Engineer: A leucine on a loop of bacterial glucose dehydrogenase, our target, lies against the strands of an 86-residue minibinder.

The target sequence is: MKKTIALLILFVSSNIFAEYKLETVIEKLDFPWEAVFISKEEILLTELPGKLKKINLKTKKIIEIENVPKVLFRGQGGLSGIVLHPNYSQNGWIYISYSKKVANDKNTLVVDRLRITNNSVTDIENIFSAKALRNPPVHYGAKMAFLDDNSLLITSGDGFDYREQAQDLDNHFGKIVRIKDNGQIPLDNPFFETENLKDIFSFGHRNMQGLVVLSDGRIIEHEHGPQGGDEINLIEAGKNYGWPVITYGIDYSGALISPFTEMKGMEQPLLHWTPSIAPSSMMIYKGTRFPNWTDSLFVSALVSRDVRKIKFLDDGNLDEEILFSELNSRIRNIFESPDGDIYLLTDKANAKIIKVNPI

The starting binder is: LITRKEAKRLAREELRKFERKHGPMTAEIQTAHRDPEGIILVVAHVVLDSEPSFAYSIFFFVDGDKVVKILIEKAPYKPREKLDVY

Analyst: That leucine is the target's L256. Every structure here, and every verdict on whether a change helps, harms or preserves binding, is computed rather than measured. Each candidate is compared with the reference, the best binder so far.

Engineer: On the binder's third strand, S57 rests against L256 and hydrogen-bonds to its backbone. What does S57F do?

Analyst: Predicted affinity falls sharply, and the candidate has no reliable placement on the target. Phenylalanine lacks the hydroxyl for that bond, and its ring is probably too large for the space.

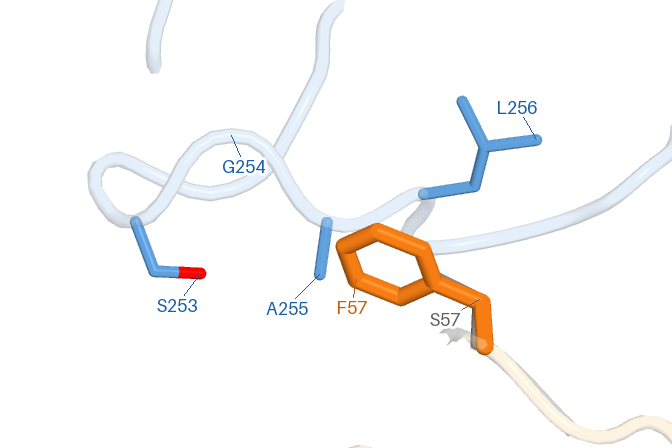
S57F laid onto the starting pose, with the old side chain gray, the new one orange and target residues S253 to L256 blue. The close-ups each come from a single predicted structure, whose polar contacts are dashed; the text counts only contacts that most of the models share.

Engineer: Nearby, binder A55 only grazes target A255. How about A55Q?

Analyst: The modelled interaction is about as strong as before. Glutamine lies against A255 and hydrogen-bonds to target S253, while binder K78 also settles against S253. The cost of taking a polar amide out of water may cancel those gains. Alanine stays.

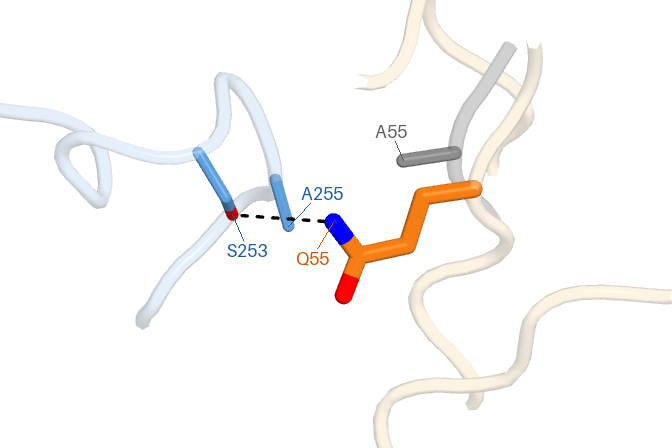
A55Q beside target S253 and A255.

Engineer: On the second strand, H45 contacts target D251 and A255 and hydrogen-bonds to the L256 backbone. What happens with H45Y?

Analyst: Predicted affinity holds roughly level, so histidine remains. Tyrosine keeps the packing but loses the hydrogen bond, and contacts shift along the binder's tail. That bond seems dispensable, at least with another ring in place.

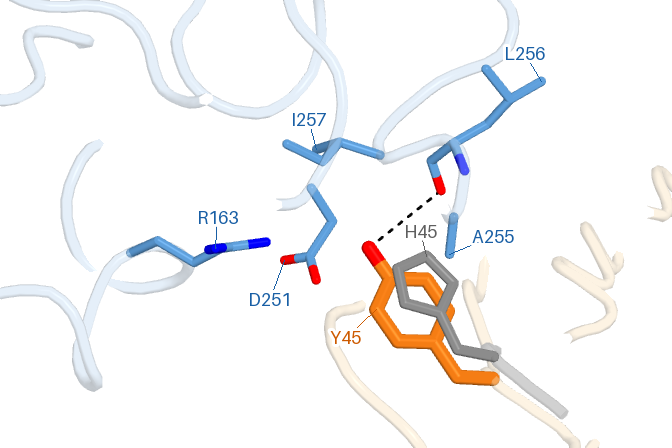
H45Y among target R163, D251, A255, L256 and I257.

Engineer: Binder F61, on the third strand, leans on target F260. And F61V?

Analyst: It underperforms badly in silico. Valine makes no lasting target contact, and binder S57 and L83 lose their packing against target L256 and F160, respectively. Shortening this side chain may loosen the fit well beyond its own position.

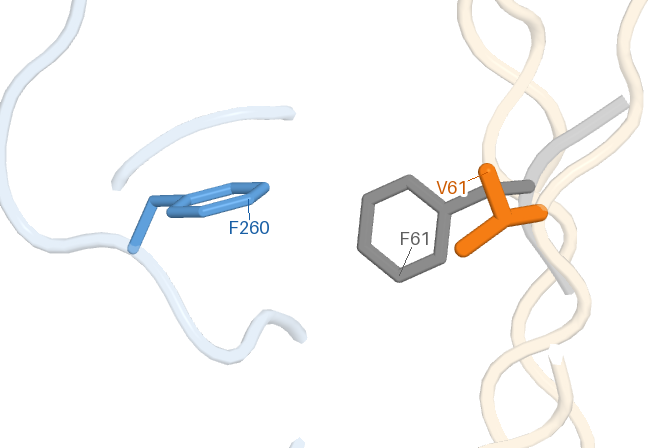
F61V next to target F260.

Engineer: P36, in a binder loop, hardly reaches target K264. What comes of P36L?

Analyst: The modelled interface improves, and this candidate becomes the reference. Leucine lies against K264, and binder V85 gains contact with target Y252. The longer nonpolar side chain probably suits the hydrocarbon stretch of the lysine.

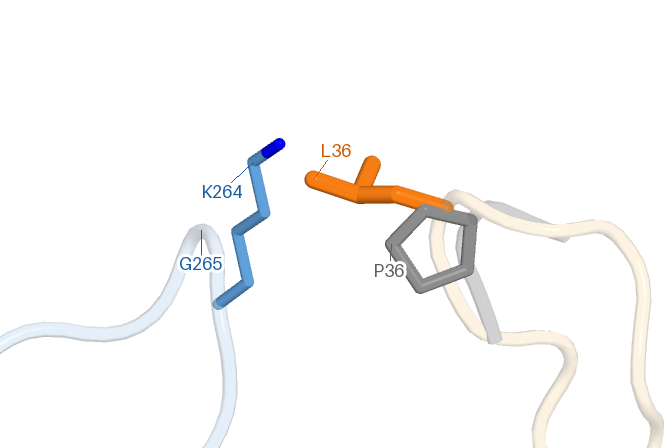
P36L near target K264 and G265.

Engineer: Back at S57, with its packing and hydrogen bond to target L256, what about S57T?

Analyst: The modelled interaction gets much weaker. Threonine retains both contacts, although binder V85 leaves target Y252. The local contacts do not explain so large a drop; perhaps the extra methyl strains a close fit.

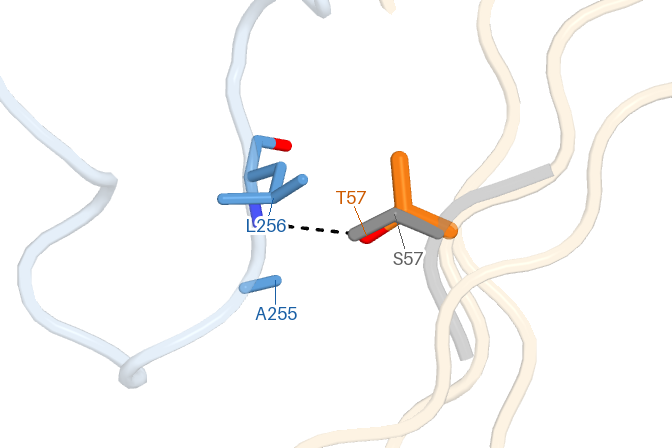
S57T alongside target A255 and L256.

Engineer: Y77, in the loop after the binder's fourth strand, sits against target S253. How does Y77Q fare?

Analyst: Predicted affinity falls steeply. Glutamine only brushes S253, and binder V85 again loses target Y252. The broad tyrosine ring likely covers this part of the target loop in a way a flexible amide cannot.

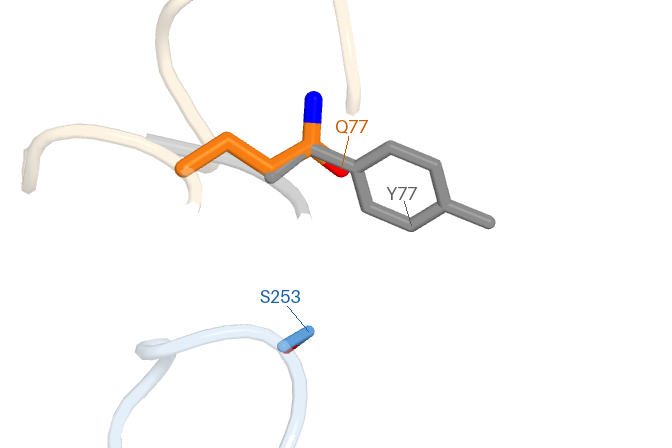
Y77Q beside target S253.

Engineer: The reference's L36 rests on target K264. What does L36Y bring?

Analyst: It performs about equally in silico, and leucine is kept. Tyrosine also lies against K264, and binder Y86 picks up target P136. Either side chain appears to give the lysine enough nonpolar surface.

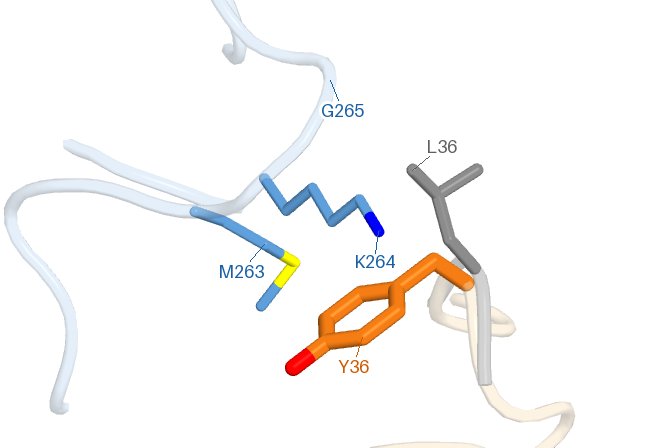
L36Y with target M263, K264 and G265.

Engineer: Q30, on the binder's first strand, makes only glancing contact with target R163 and E164. And Q30A?

Analyst: The modelled interface deteriorates markedly. Alanine still skims both residues, but binder H33 loses its packing against target Q167 and M266. Glutamine may help position the strand, a role its own sparse contacts would not reveal.

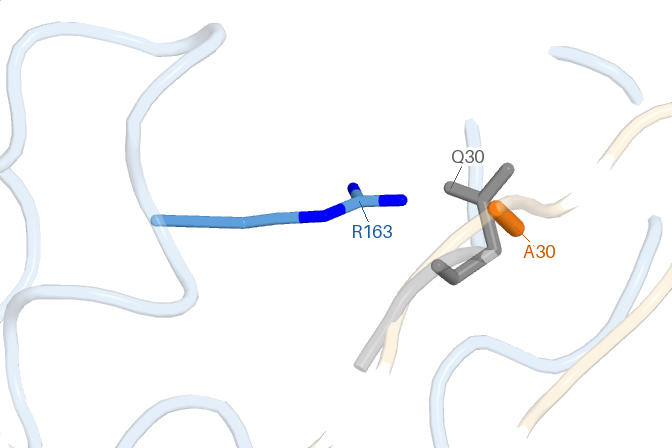
Q30A near target R163.

Engineer: What if S57D puts a carboxylate where the serine hydroxyl meets the backbone of target L256?

Analyst: That candidate underperforms by a wide margin in silico, with no dependable bound arrangement. Burying a charge there is probably costly, and charged aspartate cannot donate a hydrogen bond. Together with phenylalanine and threonine, it suggests a space closely fitted to serine.

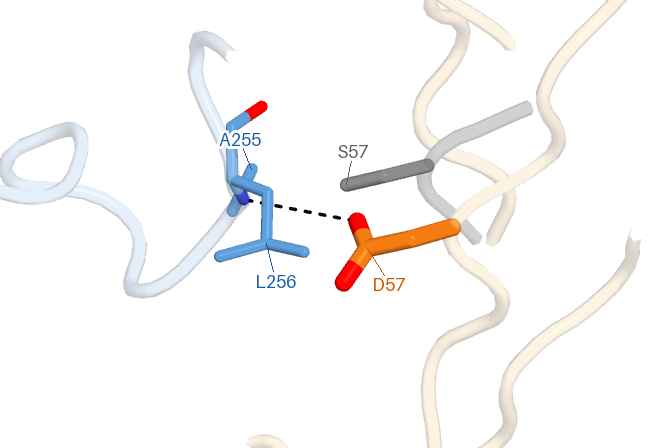
S57D shown with target A255 and L256.

Engineer: D35, at the end of the binder's first strand, scarcely meets target M263. What follows from D35T?

Analyst: Predicted affinity falls, so aspartate stays. Threonine does pack against M263, while in the binder's tail D84 gains target Y252 and V85 trades it for target Q76. These contacts offer no clear reason for the loss.

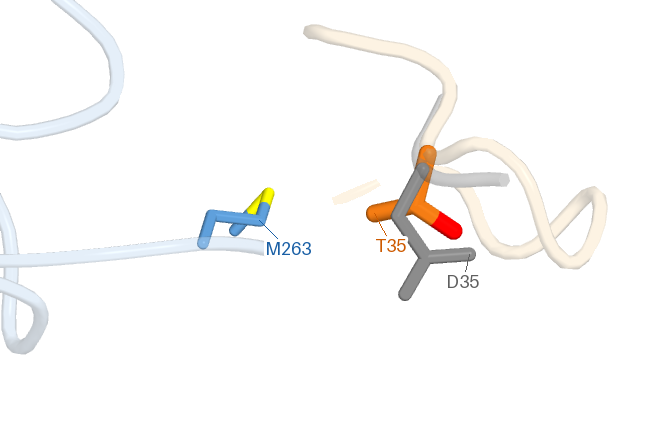
D35T next to target M263.

Engineer: Returning to binder F61 and its contact with target F260, how does F61M do?

Analyst: The modelled interaction gets weaker. Methionine still reaches F260, so contact alone is not enough. Its flexible chain may fit this spot less well than the rigid ring.

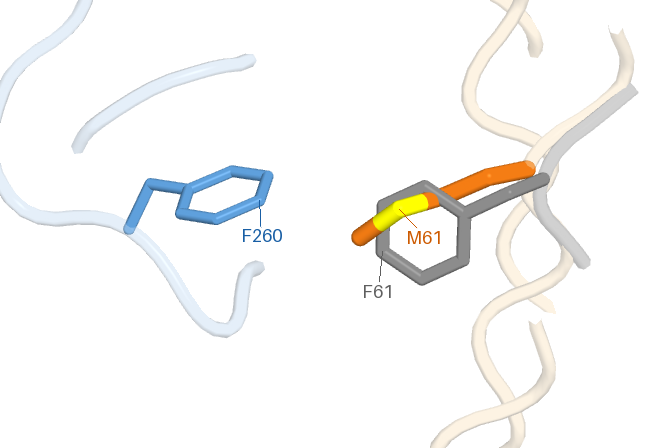
F61M beside target F260.

Engineer: R80, in the binder's last loop, just grazes target F160. What about R80Y?

Analyst: Predicted affinity rises, and the change joins P36L in the reference. Tyrosine nestles against target F160, Y252 and S253. Binder K82 also gains packing against target F160 and D161, with a salt bridge to the latter. A ring probably suits this aromatic patch and may steady the neighbouring stretch of binder.

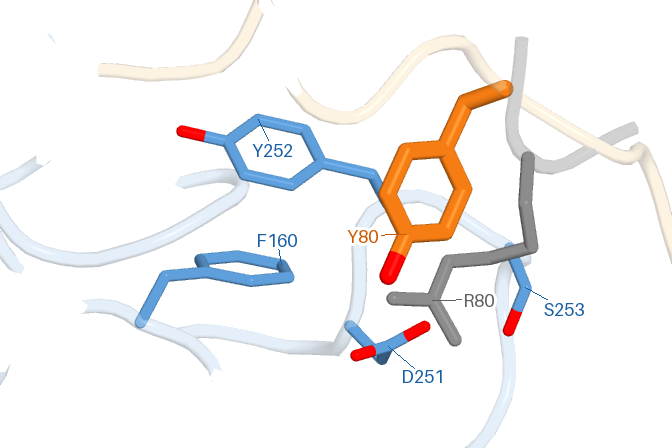
R80Y among target F160, D251, Y252 and S253.

Engineer: Binder A55 still makes little contact with target A255. What does A55I do?

Analyst: It outperforms the reference in silico and takes its place. Isoleucine contacts target S253 and A255, and binder K78 closes against S253. Glutamine reaches the same residues without a benefit, so the gain plausibly comes from filling the gap with a nonpolar side chain well suited to a strand.

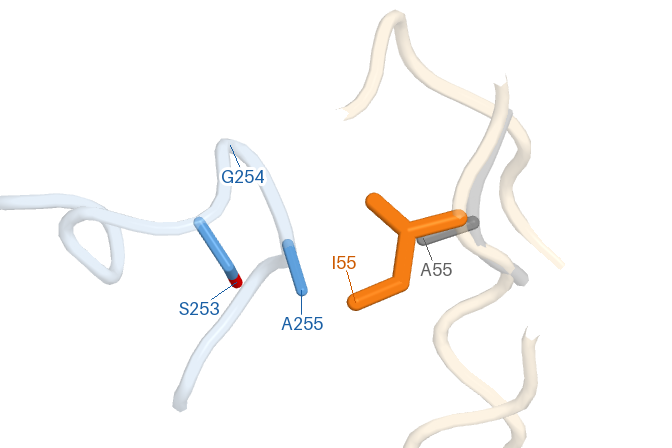
A55I alongside target S253, G254 and A255.

Engineer: Binder loop residue K78 now lies against target S253 and shares a backbone-to-backbone hydrogen bond with it. And K78L?

Analyst: Predicted affinity is essentially unchanged, and lysine stays. Leucine preserves both interactions, though binder K82 loses target P136 and binder Y86 loses target H224. The position seems to work mainly through its backbone, with little need for the charge.

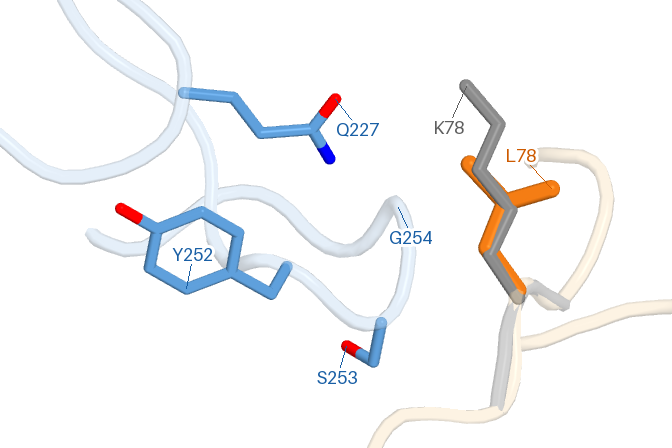
K78L with target Q227, Y252, S253 and G254.

Engineer: In this reference, F61 still rests on target F260. How does F61I compare?

Analyst: The two come out about even in silico, so phenylalanine is retained. Isoleucine makes no persistent target contact, yet escapes the penalties of valine and methionine. The contacts do not explain this. Side-chain shape may matter, or Y80 and I55, absent from those earlier candidates, may make the binder more tolerant.

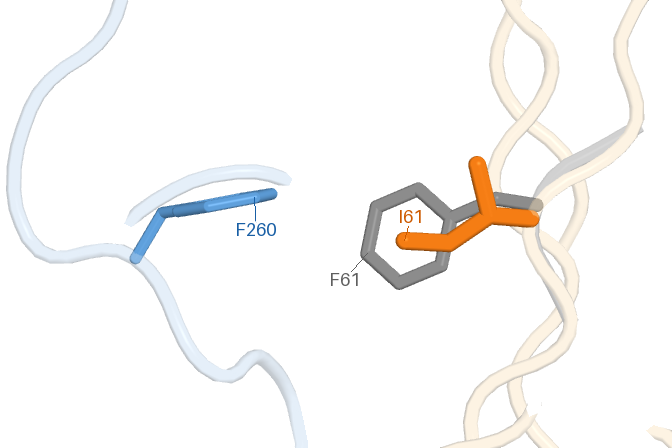
F61I near target F260.

Engineer: Which design comes out best overall?

Analyst: The one carrying P36L, A55I and R80Y. It far outperforms the start in silico, and its interface is predicted with confidence.

Its sequence is: LITRKEAKRLAREELRKFERKHGPMTAEIQTAHRDLEGIILVVAHVVLDSEPSFIYSIFFFVDGDKVVKILIEKAPYKPYEKLDVY

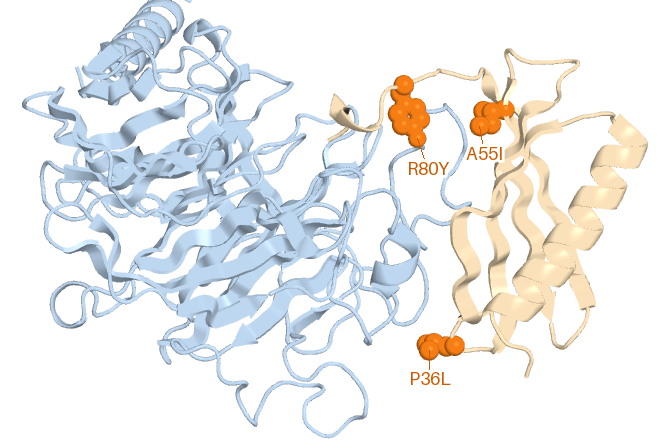
The whole final complex, with the target pale blue, the binder pale orange and the side chains from P36L, A55I and R80Y as orange spheres.

Engineer: What does this target want from a binder?

Analyst: The predictions favor a close fit along the target loop from D251 to F260. At its centre, binder S57 supplies a small hydroxyl side chain for the backbone of target L256, with binder L41, F59 and a ring at 45 packing along the loop. Around target S253, they favor nonpolar isoleucine at binder position 55, tyrosines at 77 and 80, and the backbone bond from 78. The tyrosine at 80 also reaches the target's aromatic F160 and Y252.

Elsewhere, leucine or tyrosine at binder position 36 suits target K264. Phenylalanine is the safest choice at 61, with isoleucine matching it in the final background. Binder R4, K8 and K82 form salt bridges with target D168, E164 and D161, respectively, though no candidate tests them directly.

The predictions argue against bulk, branching or negative charge at binder position 57, valine or methionine at 61, and glutamine at 77. They also favor keeping binder Q30 and D35, whose light contacts do not make them free to change.